# Side-chain replacements in a minibinder for an Mth938 domain-containing protein

The binder covers a surface of the Mth938 domain-containing protein that is made mostly of loops. Two exposed tryptophans and a cysteine lie there among histidines and several basic and acidic side chains.

Target sequence: MTSPTVKALSWGIMEIPDVGNGKDFKLWPGGGREWNWGETGTRHRPGIQVSDIEELITKGATVVVLSRGFENKLRVDAGVLDYLADKNVSVHIAATPEAVTMYNSLAGTTLVGGLFHSTC

Starting binder, 76 residues: MTEEEFEDLLDFMHENYDELIKEFKKYVKKNGFSLEEQYEVQERLLEGKYKLFYKGFQDYKKNGKVSKFNFEELFQ

Structure prediction before any mutation:
């Protein structure tokens, strides 16, 4: 299964063929969907939670990319790194332009997943 | 503002960004902007987005609801 790639990125919009266009996405080997922060109660602080990441792992990701937004305002909750280490999943965390570049470079050759946030 | 208040503003912006874009598209259509004008207005929106959201955030804190965005402010 090949992870979908991000075709275009600008502030507040991502274009991902076969998945959709929007501001926030979960992507995984073979698919993806819009990421609705309300499903898990995610806020900028404390940020991305284990509950946001579990679906990527269930869908087979062995590497995850976590984007923090264009201005790096989305935090990553303290428990996330321990959770991923326990699952033997490597992680890359970056501002969204760098995160998209890293994710795309891994797509097609690894079981990469990602959480993408294209605003602050 | 405090760090906590700023992070609340960021959450407000995130929760209301789709509505801002929906209202902005209506504003663009109502004014009949050319493609070149739409590009400039979009640039003004990006430059002024924090100001627009901050006003909406203050209204929300005071009144418990989100006011409609006033895009004419981008040109002042």
């Amino acid at each position: 299964m090949t992870s979908p790639t991000v075709k275009a990125l600008s502030w507040g919009i991502m274009e991902i063929p076969d998945v959709g266009n929007g501001k926030d996405f979960k992507l995984w080997p073979g698919g993806g969907r819009e990421w609705n922060w309300g499903e898990t109660g995610t806020r900028h602080r404390p940020g991305i939670q284990v509950s946001d990441i579990e679906e990527l792992i269930t869908k087979g990701a062995t590497v995850v990319v976590l984007s923090r937004g264009f201005e790096n305002k989305l935090r990553v909750d303290a428990g996330v790194l321990d959770y991923l280490a326990d699952k033997n999943v490597s992680v890359h965390i970056a501002a969204t332009p760098e995160a998209v570049t890293m994710y795309n470079s891994l797509a097609g050759t690894t079981l990469v997943g990602g959480l993408f946030h294209s605003t602050c | 503002m405090t760090e906590e208040e700023f992070e609340d503003l960021l959450d407000f912006m995130h929760e209301n960004y789709d509505e801002l874009i929906k209202e902005f598209k209506k504003y663009v259509k109502k004014n009949g902007f050319s493609l070149e004008e739409q590009y400039e207005v979009q640039e003004r929106l990006l430059e002024g987005k924090y100001k627009l959201f901050y006003k909406g955030f203050q209204d929300y804190k005071k009144n418990g609801k989100v006011s409609k965005f006033n895009f004419e402010e981008l040109f002042q």

The binder's first helix runs from the target's Arg75 and Arg45, past His44 and Lys23, to Trp11, where its second helix also makes contact. Nothing here is measured in a laboratory: the structures and outcomes are all computed predictions. Each mutant is built from and compared with the reference, meaning the best design so far.

## E7Q and L10N

With E7Q and L10N, the binder is predicted to hold the target far less firmly. In the reference, binder Glu7 forms salt bridges with the target's Arg45 and Arg75, while Leu10 nestles against its His44, Lys73 and Cys120. The mutant cannot be placed reliably, so its contacts are unknown. Losing a charge and a hydrophobic anchor could both be costly, and their effects cannot be separated.

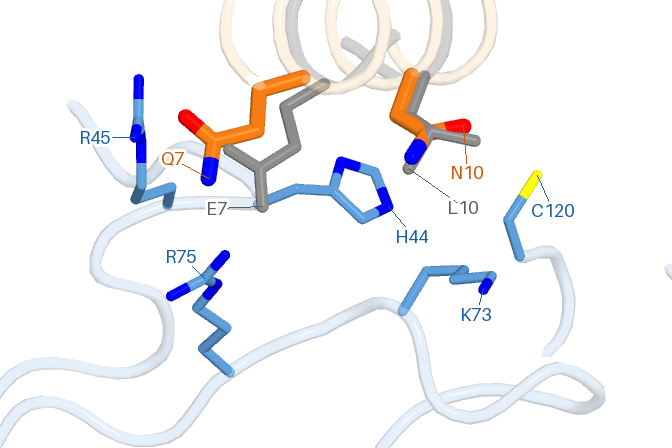
L10N and E7Q laid onto the earlier design's pose, with old side chains gray, new ones orange, and target His44, Arg45, Lys73, Arg75 and Cys120 blue. Only one of the repeated predictions is pictured each time, with dashes for its possible hydrogen bonds; only those that persist from model to model count as bonds in the text.

## D18E

Edited by D18E, the binder is expected to bind less strongly. Its Asp18, on the first helix, pairs with target Lys23, but the longer glutamate finds no lasting partner. Nearby, binder His14 trades a hydrogen bond with target Asp24 for one with Lys23. Keeping the charge is apparently not enough when the reach changes.

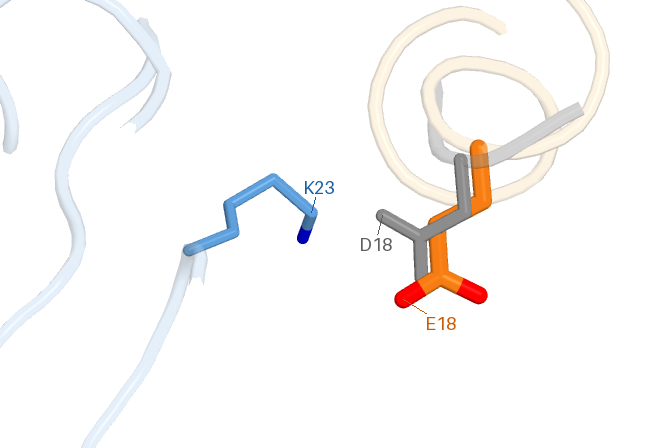
D18E beside target Lys23.

## L10F and Y17M

L10F with Y17M sharply weakens predicted affinity. Binder Tyr17 had rested on the target's Trp11, Gly12, Lys23 and Thr119, and no dependable pose emerges for the mutant. Phenylalanine may crowd the space that Leu10 fills, or flexible methionine may be a poor substitute for a flat ring.

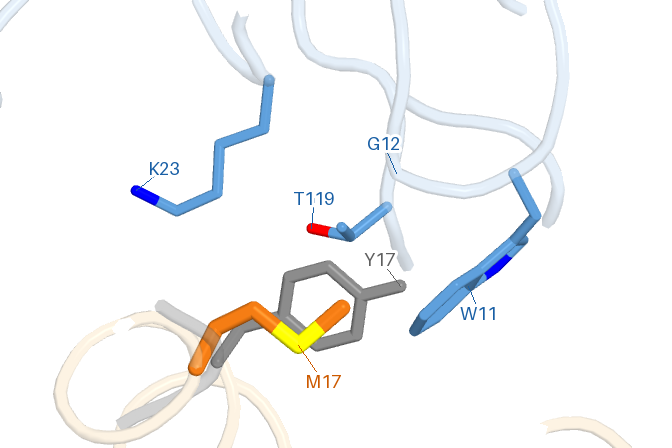
Y17M among target Trp11, Gly12, Lys23 and Thr119.

## Y17F

With Y17F, the modelled binder holds the target more firmly, and this mutant becomes the reference. The ring touches the same four target residues without its hydroxyl, a polar group that may have been partly buried with no partner. Elsewhere, binder Tyr50 gains packing and a hydrogen bond with target Glu71, which could also contribute, while binder Met13 leaves target Cys120.

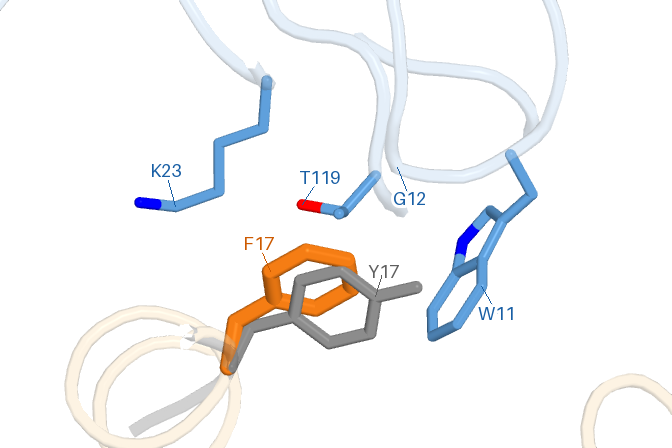
Y17F among target Trp11, Gly12, Lys23 and Thr119.

## E4W and D18Y

Given E4W and D18Y, the binder is expected to bind less strongly. Binder Glu4 only grazes target Arg45, and the tryptophan makes no persistent contact. Binder Tyr18 lies against target Lys23 and hydrogen-bonds to its backbone, where Asp18 now makes only a glancing contact. However, binder His14 again lets go of target Asp24. The new contacts bring no net benefit, though neither replacement can be blamed alone.

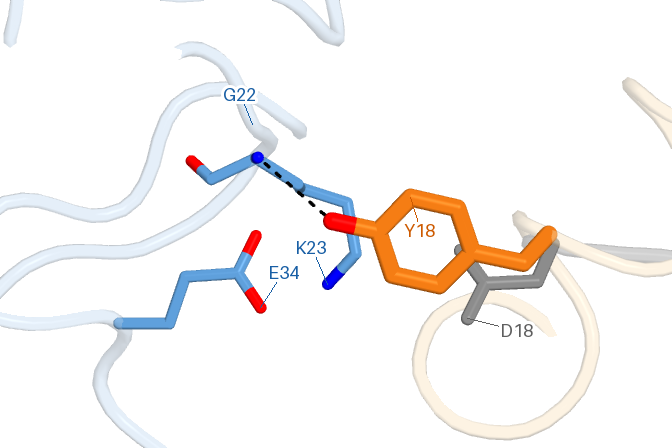
D18Y near target Gly22, Lys23 and Glu34.

## F17Q and K49Y

F17Q with K49Y leaves predicted affinity about where it is. Binder Gln17 gives up the target's Trp11 and Gly12 but hydrogen-bonds to its Thr119. On the second helix, Tyr49 keeps the lysine's contact with target Trp11, losing the one with Cys120 and the salt bridge to Glu71. Binder Ile21 now meets target Trp11 and Gly12, perhaps offsetting the losses. The reference stays as it is.

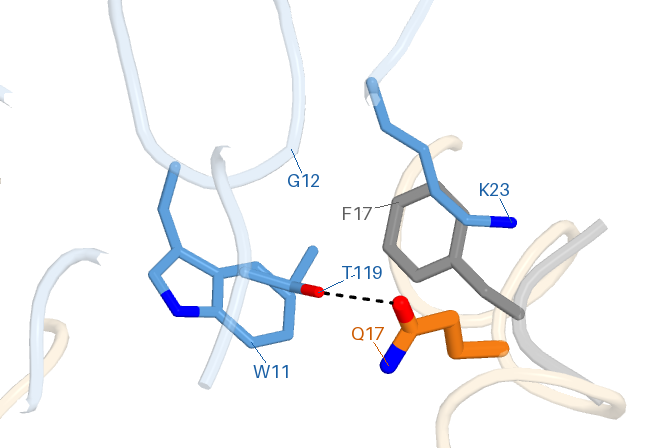
F17Q among target Trp11, Gly12, Lys23 and Thr119.

## E7Y and L46A

With E7Y and L46A, the binder is predicted to hold the target more firmly, and both replacements are carried forward. Binder Tyr7 exchanges two salt bridges for packing against the target's His44, Arg45 and Arg75, plus a hydrogen bond to Arg75. Aromatic rings often sit well against arginine's flat, charged end. Binder Ala46 still touches target Trp11, as the leucine did. The contacts point toward Tyr7 as the source of the gain, but this mutant does not isolate it.

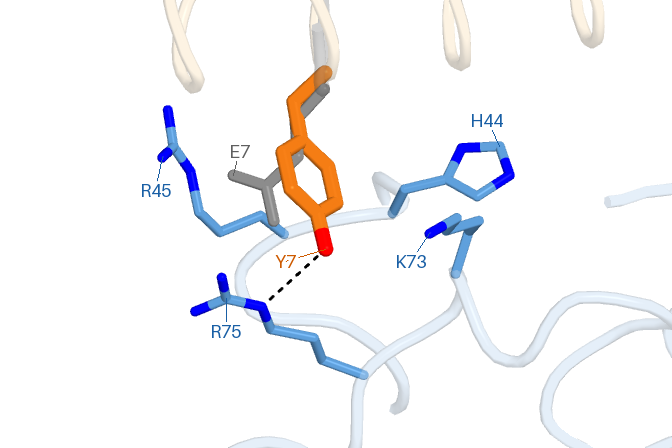
E7Y beside target His44, Arg45, Lys73 and Arg75.

## K49P

Edited by K49P, the binder is expected to bind far less strongly. Its Lys49 lies along the target's Trp11 and Cys120 and pairs with Glu71. Proline keeps only the Trp11 contact, and binder Ala46 loses its own. The Tyr49 mutant also lacked the salt bridge without an overall penalty, so the likelier cause is distortion of the second helix by proline, which cannot donate a backbone hydrogen bond.

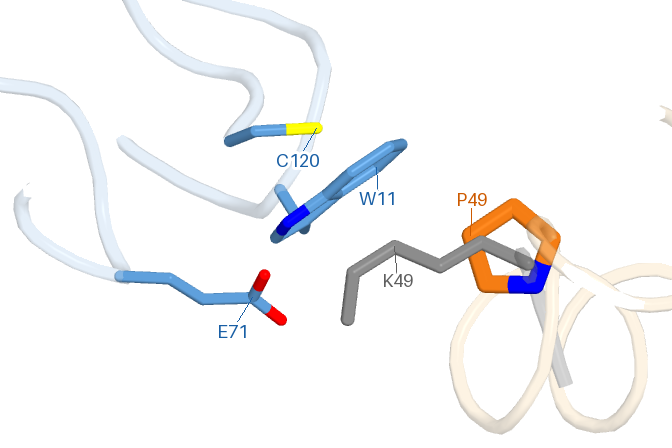
K49P beside target Trp11, Glu71 and Cys120.

## T2S and H14N

T2S with H14N leaves computed affinity essentially unchanged, and neither is kept. Binder position 2, in the opening loop, has no steady contact either way. His14 sits against the target's Lys23, Trp37 and His44 and hydrogen-bonds to Asp24. Asparagine still meets Trp37 and His44 and bonds to Lys23 instead, suggesting that this polar site accepts more than one arrangement.

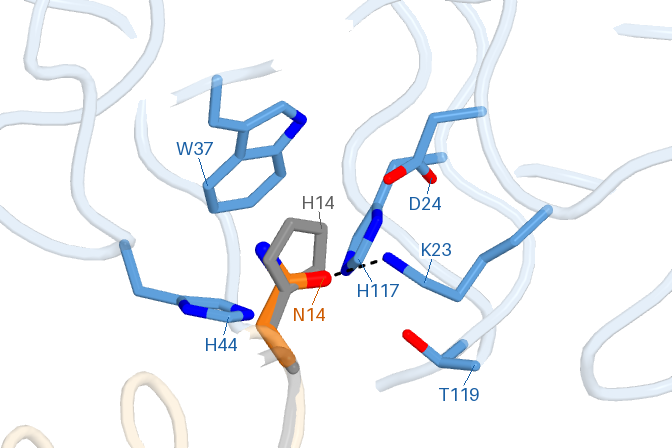
H14N among target Lys23, Asp24, Trp37, His44, His117 and Thr119.

## Q42Y

With Q42Y, the modelled binder holds the target more firmly, making this the new reference. Gln42, on the binder's second helix, only brushes target Ile13. Tyrosine settles against that side chain and hydrogen-bonds to the backbone of target Trp11, while binder Leu45 also comes into contact with Trp11. A ring with a polar tip seems well matched to a hydrophobic side chain next to an available backbone group.

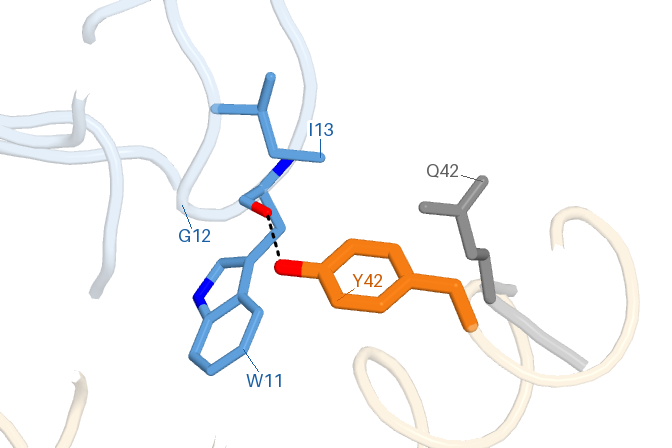
Q42Y beside target Trp11, Gly12 and Ile13.

## E15D

Given E15D, the binder is expected to bind about as strongly, so the reference stands. Binder Glu15 has no regular partner, whereas aspartate forms a salt bridge with target Arg43. Meanwhile, binder His14 loses target Asp24 and His44 and hydrogen-bonds to Lys23. These changes may cancel, or the salt bridge may be worth little in competition with water.

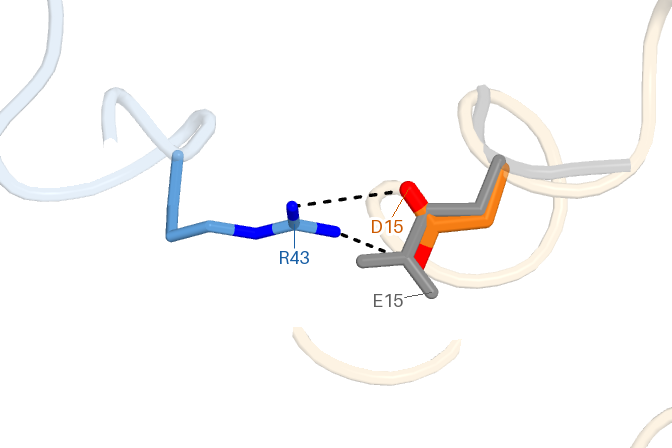
E15D beside target Arg43.

## H14D and E43S

H14D with E43S makes little difference to predicted affinity, and neither is adopted. Binder Asp14 loses target Trp37 and brings its negative charge close to Asp24, but it pairs with Lys23 and hydrogen-bonds to Thr119. Attraction and repulsion plausibly balance in this mixed-charge site. Binder position 43 makes no lasting contact as either glutamate or serine.

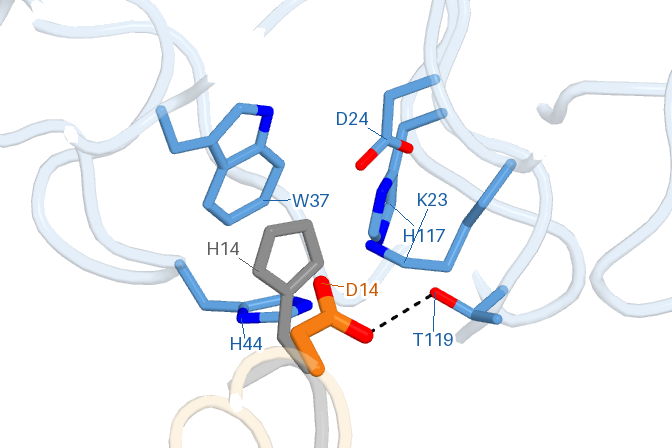
H14D among target Lys23, Asp24, Trp37, His44, His117 and Thr119.

## F17Q

With F17Q alone, the binder is predicted to hold the target less firmly. Its Gln17 touches target Trp11 and hydrogen-bonds to Thr119, but loses Gly12 and Lys23. Binder Ile21 again moves in, yet Tyr42 and Leu45 lose their hold around target Trp11 and Ile13. The earlier, neutral mutant containing F17Q had Tyr49 and no Tyr42, so the cost of removing the ring seems to depend on the neighboring residues.

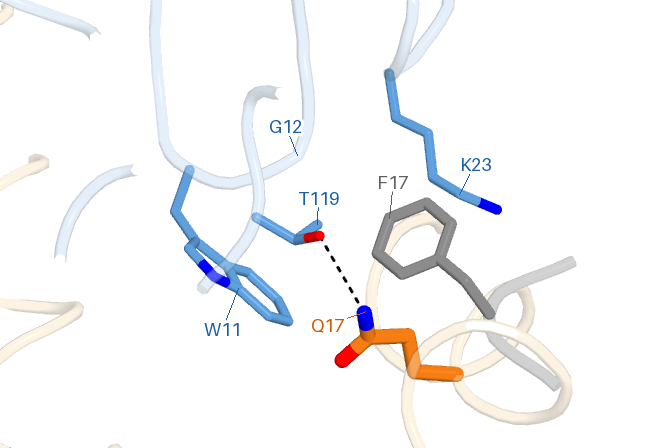
F17Q among target Trp11, Gly12, Lys23 and Thr119.

## H14Q

Edited by H14Q, the binder is expected to bind about as strongly, and His14 is retained. Glutamine hydrogen-bonds to both Lys23 and Asp24 of the target and still touches its Trp37, though no longer His44. Together with the asparagine and aspartate mutants, this suggests that several polar side chains serve about equally well here.

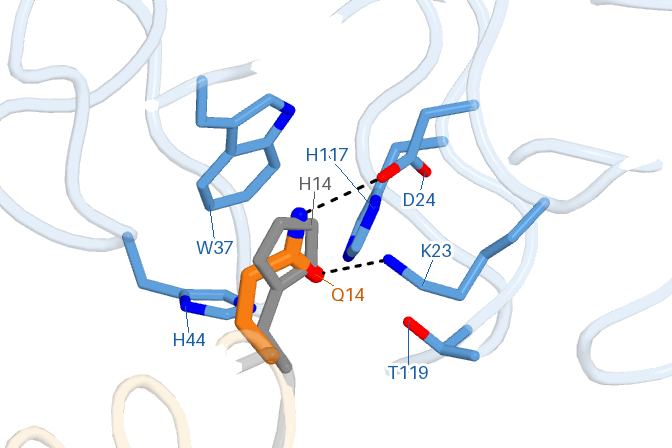
H14Q among target Lys23, Asp24, Trp37, His44, His117 and Thr119.

## Y7F and A46I

Y7F with A46I leaves modelled affinity much the same, and the reference is unchanged. Binder Phe7 keeps the packing against the target's His44, Arg45 and Arg75 without the hydrogen bond, and Ile46 touches target Trp11 as alanine does. Unless the two effects cancel, the ring matters more than the hydroxyl at position 7, and position 46 tolerates a range of sizes.

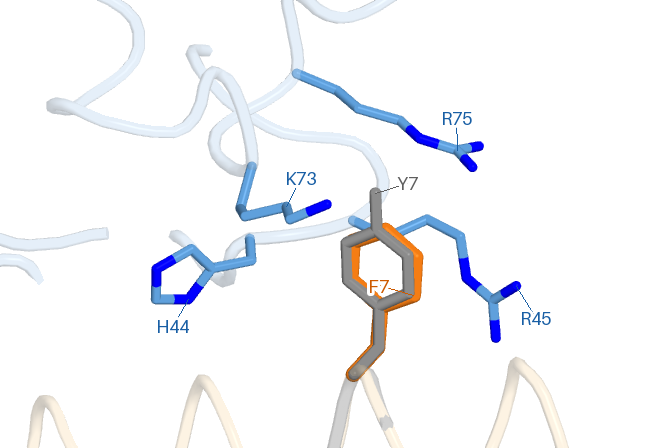
Y7F beside target His44, Arg45, Lys73 and Arg75.

## Y50M

With Y50M, the binder is predicted to hold the target far less firmly. Its Tyr50 rests on the target's Glu71 and Cys120 and hydrogen-bonds to Glu71, while methionine keeps no stable contact. Binder Tyr42 and Leu45 also disengage from the Trp11 region of the target. The tyrosine therefore appears to help seat the whole second helix, although the roles of its ring and hydroxyl are not separated.

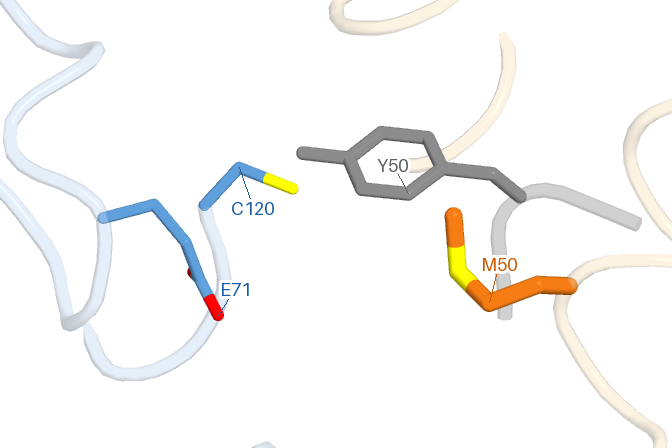
Y50M beside target Glu71 and Cys120.

## What this target wants from a binder

The best design carries E7Y, Y17F, Q42Y and L46A. Its interface is modelled with confidence, and it is predicted to bind far better than the starting binder.

Final sequence: MTEEEFYDLLDFMHENFDELIKEFKKYVKKNGFSLEEQYEVYERLAEGKYKLFYKGFQDYKKNGKVSKFNFEELFQ

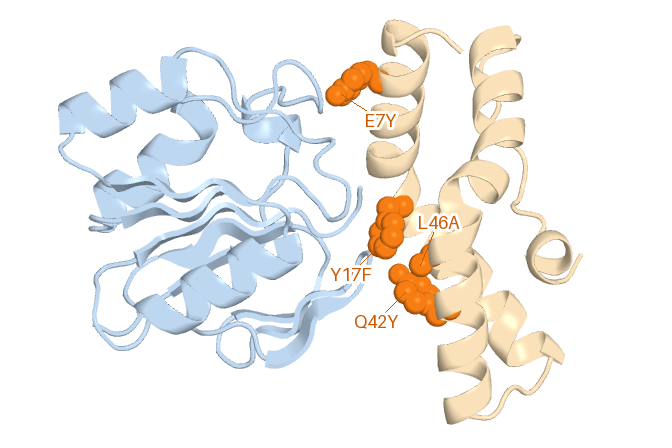
The final complex, with the target pale blue, the binder pale orange, and side chains that differ from the start as orange spheres.

The predictions favor aromatic side chains at four binder positions. Position 7 takes tyrosine or phenylalanine against the target's His44, Arg45 and Arg75, though both were tried only alongside replacements at 46. Position 17 does best with phenylalanine against target Trp11 and Gly12. Tyrosine suits positions 42 and 50, where it combines packing with a hydrogen bond, to the target's Trp11 backbone and Glu71 respectively.

Around these, binder Leu20, Leu45, Ala46 and Lys49 help enclose target Trp11. Binder Leu10 is worth keeping, since both mutants that replace it fare much worse, although each carries a second replacement. Binder Glu3, Phe6 and Asp11 contact the target's Arg75, Lys73 and His44 respectively, but are untested. Position 14 accepts varied polar side chains, and position 15 accepts either acid.

The predictions argue against proline at binder position 49, methionine at 50, glutamate in place of Asp18, and glutamine at 17 once Tyr42 is present. An extra salt bridge or hydrogen bond does not by itself bring a predicted gain. The favored designs instead set rings against the target's loops and keep both helices seated around its Trp11.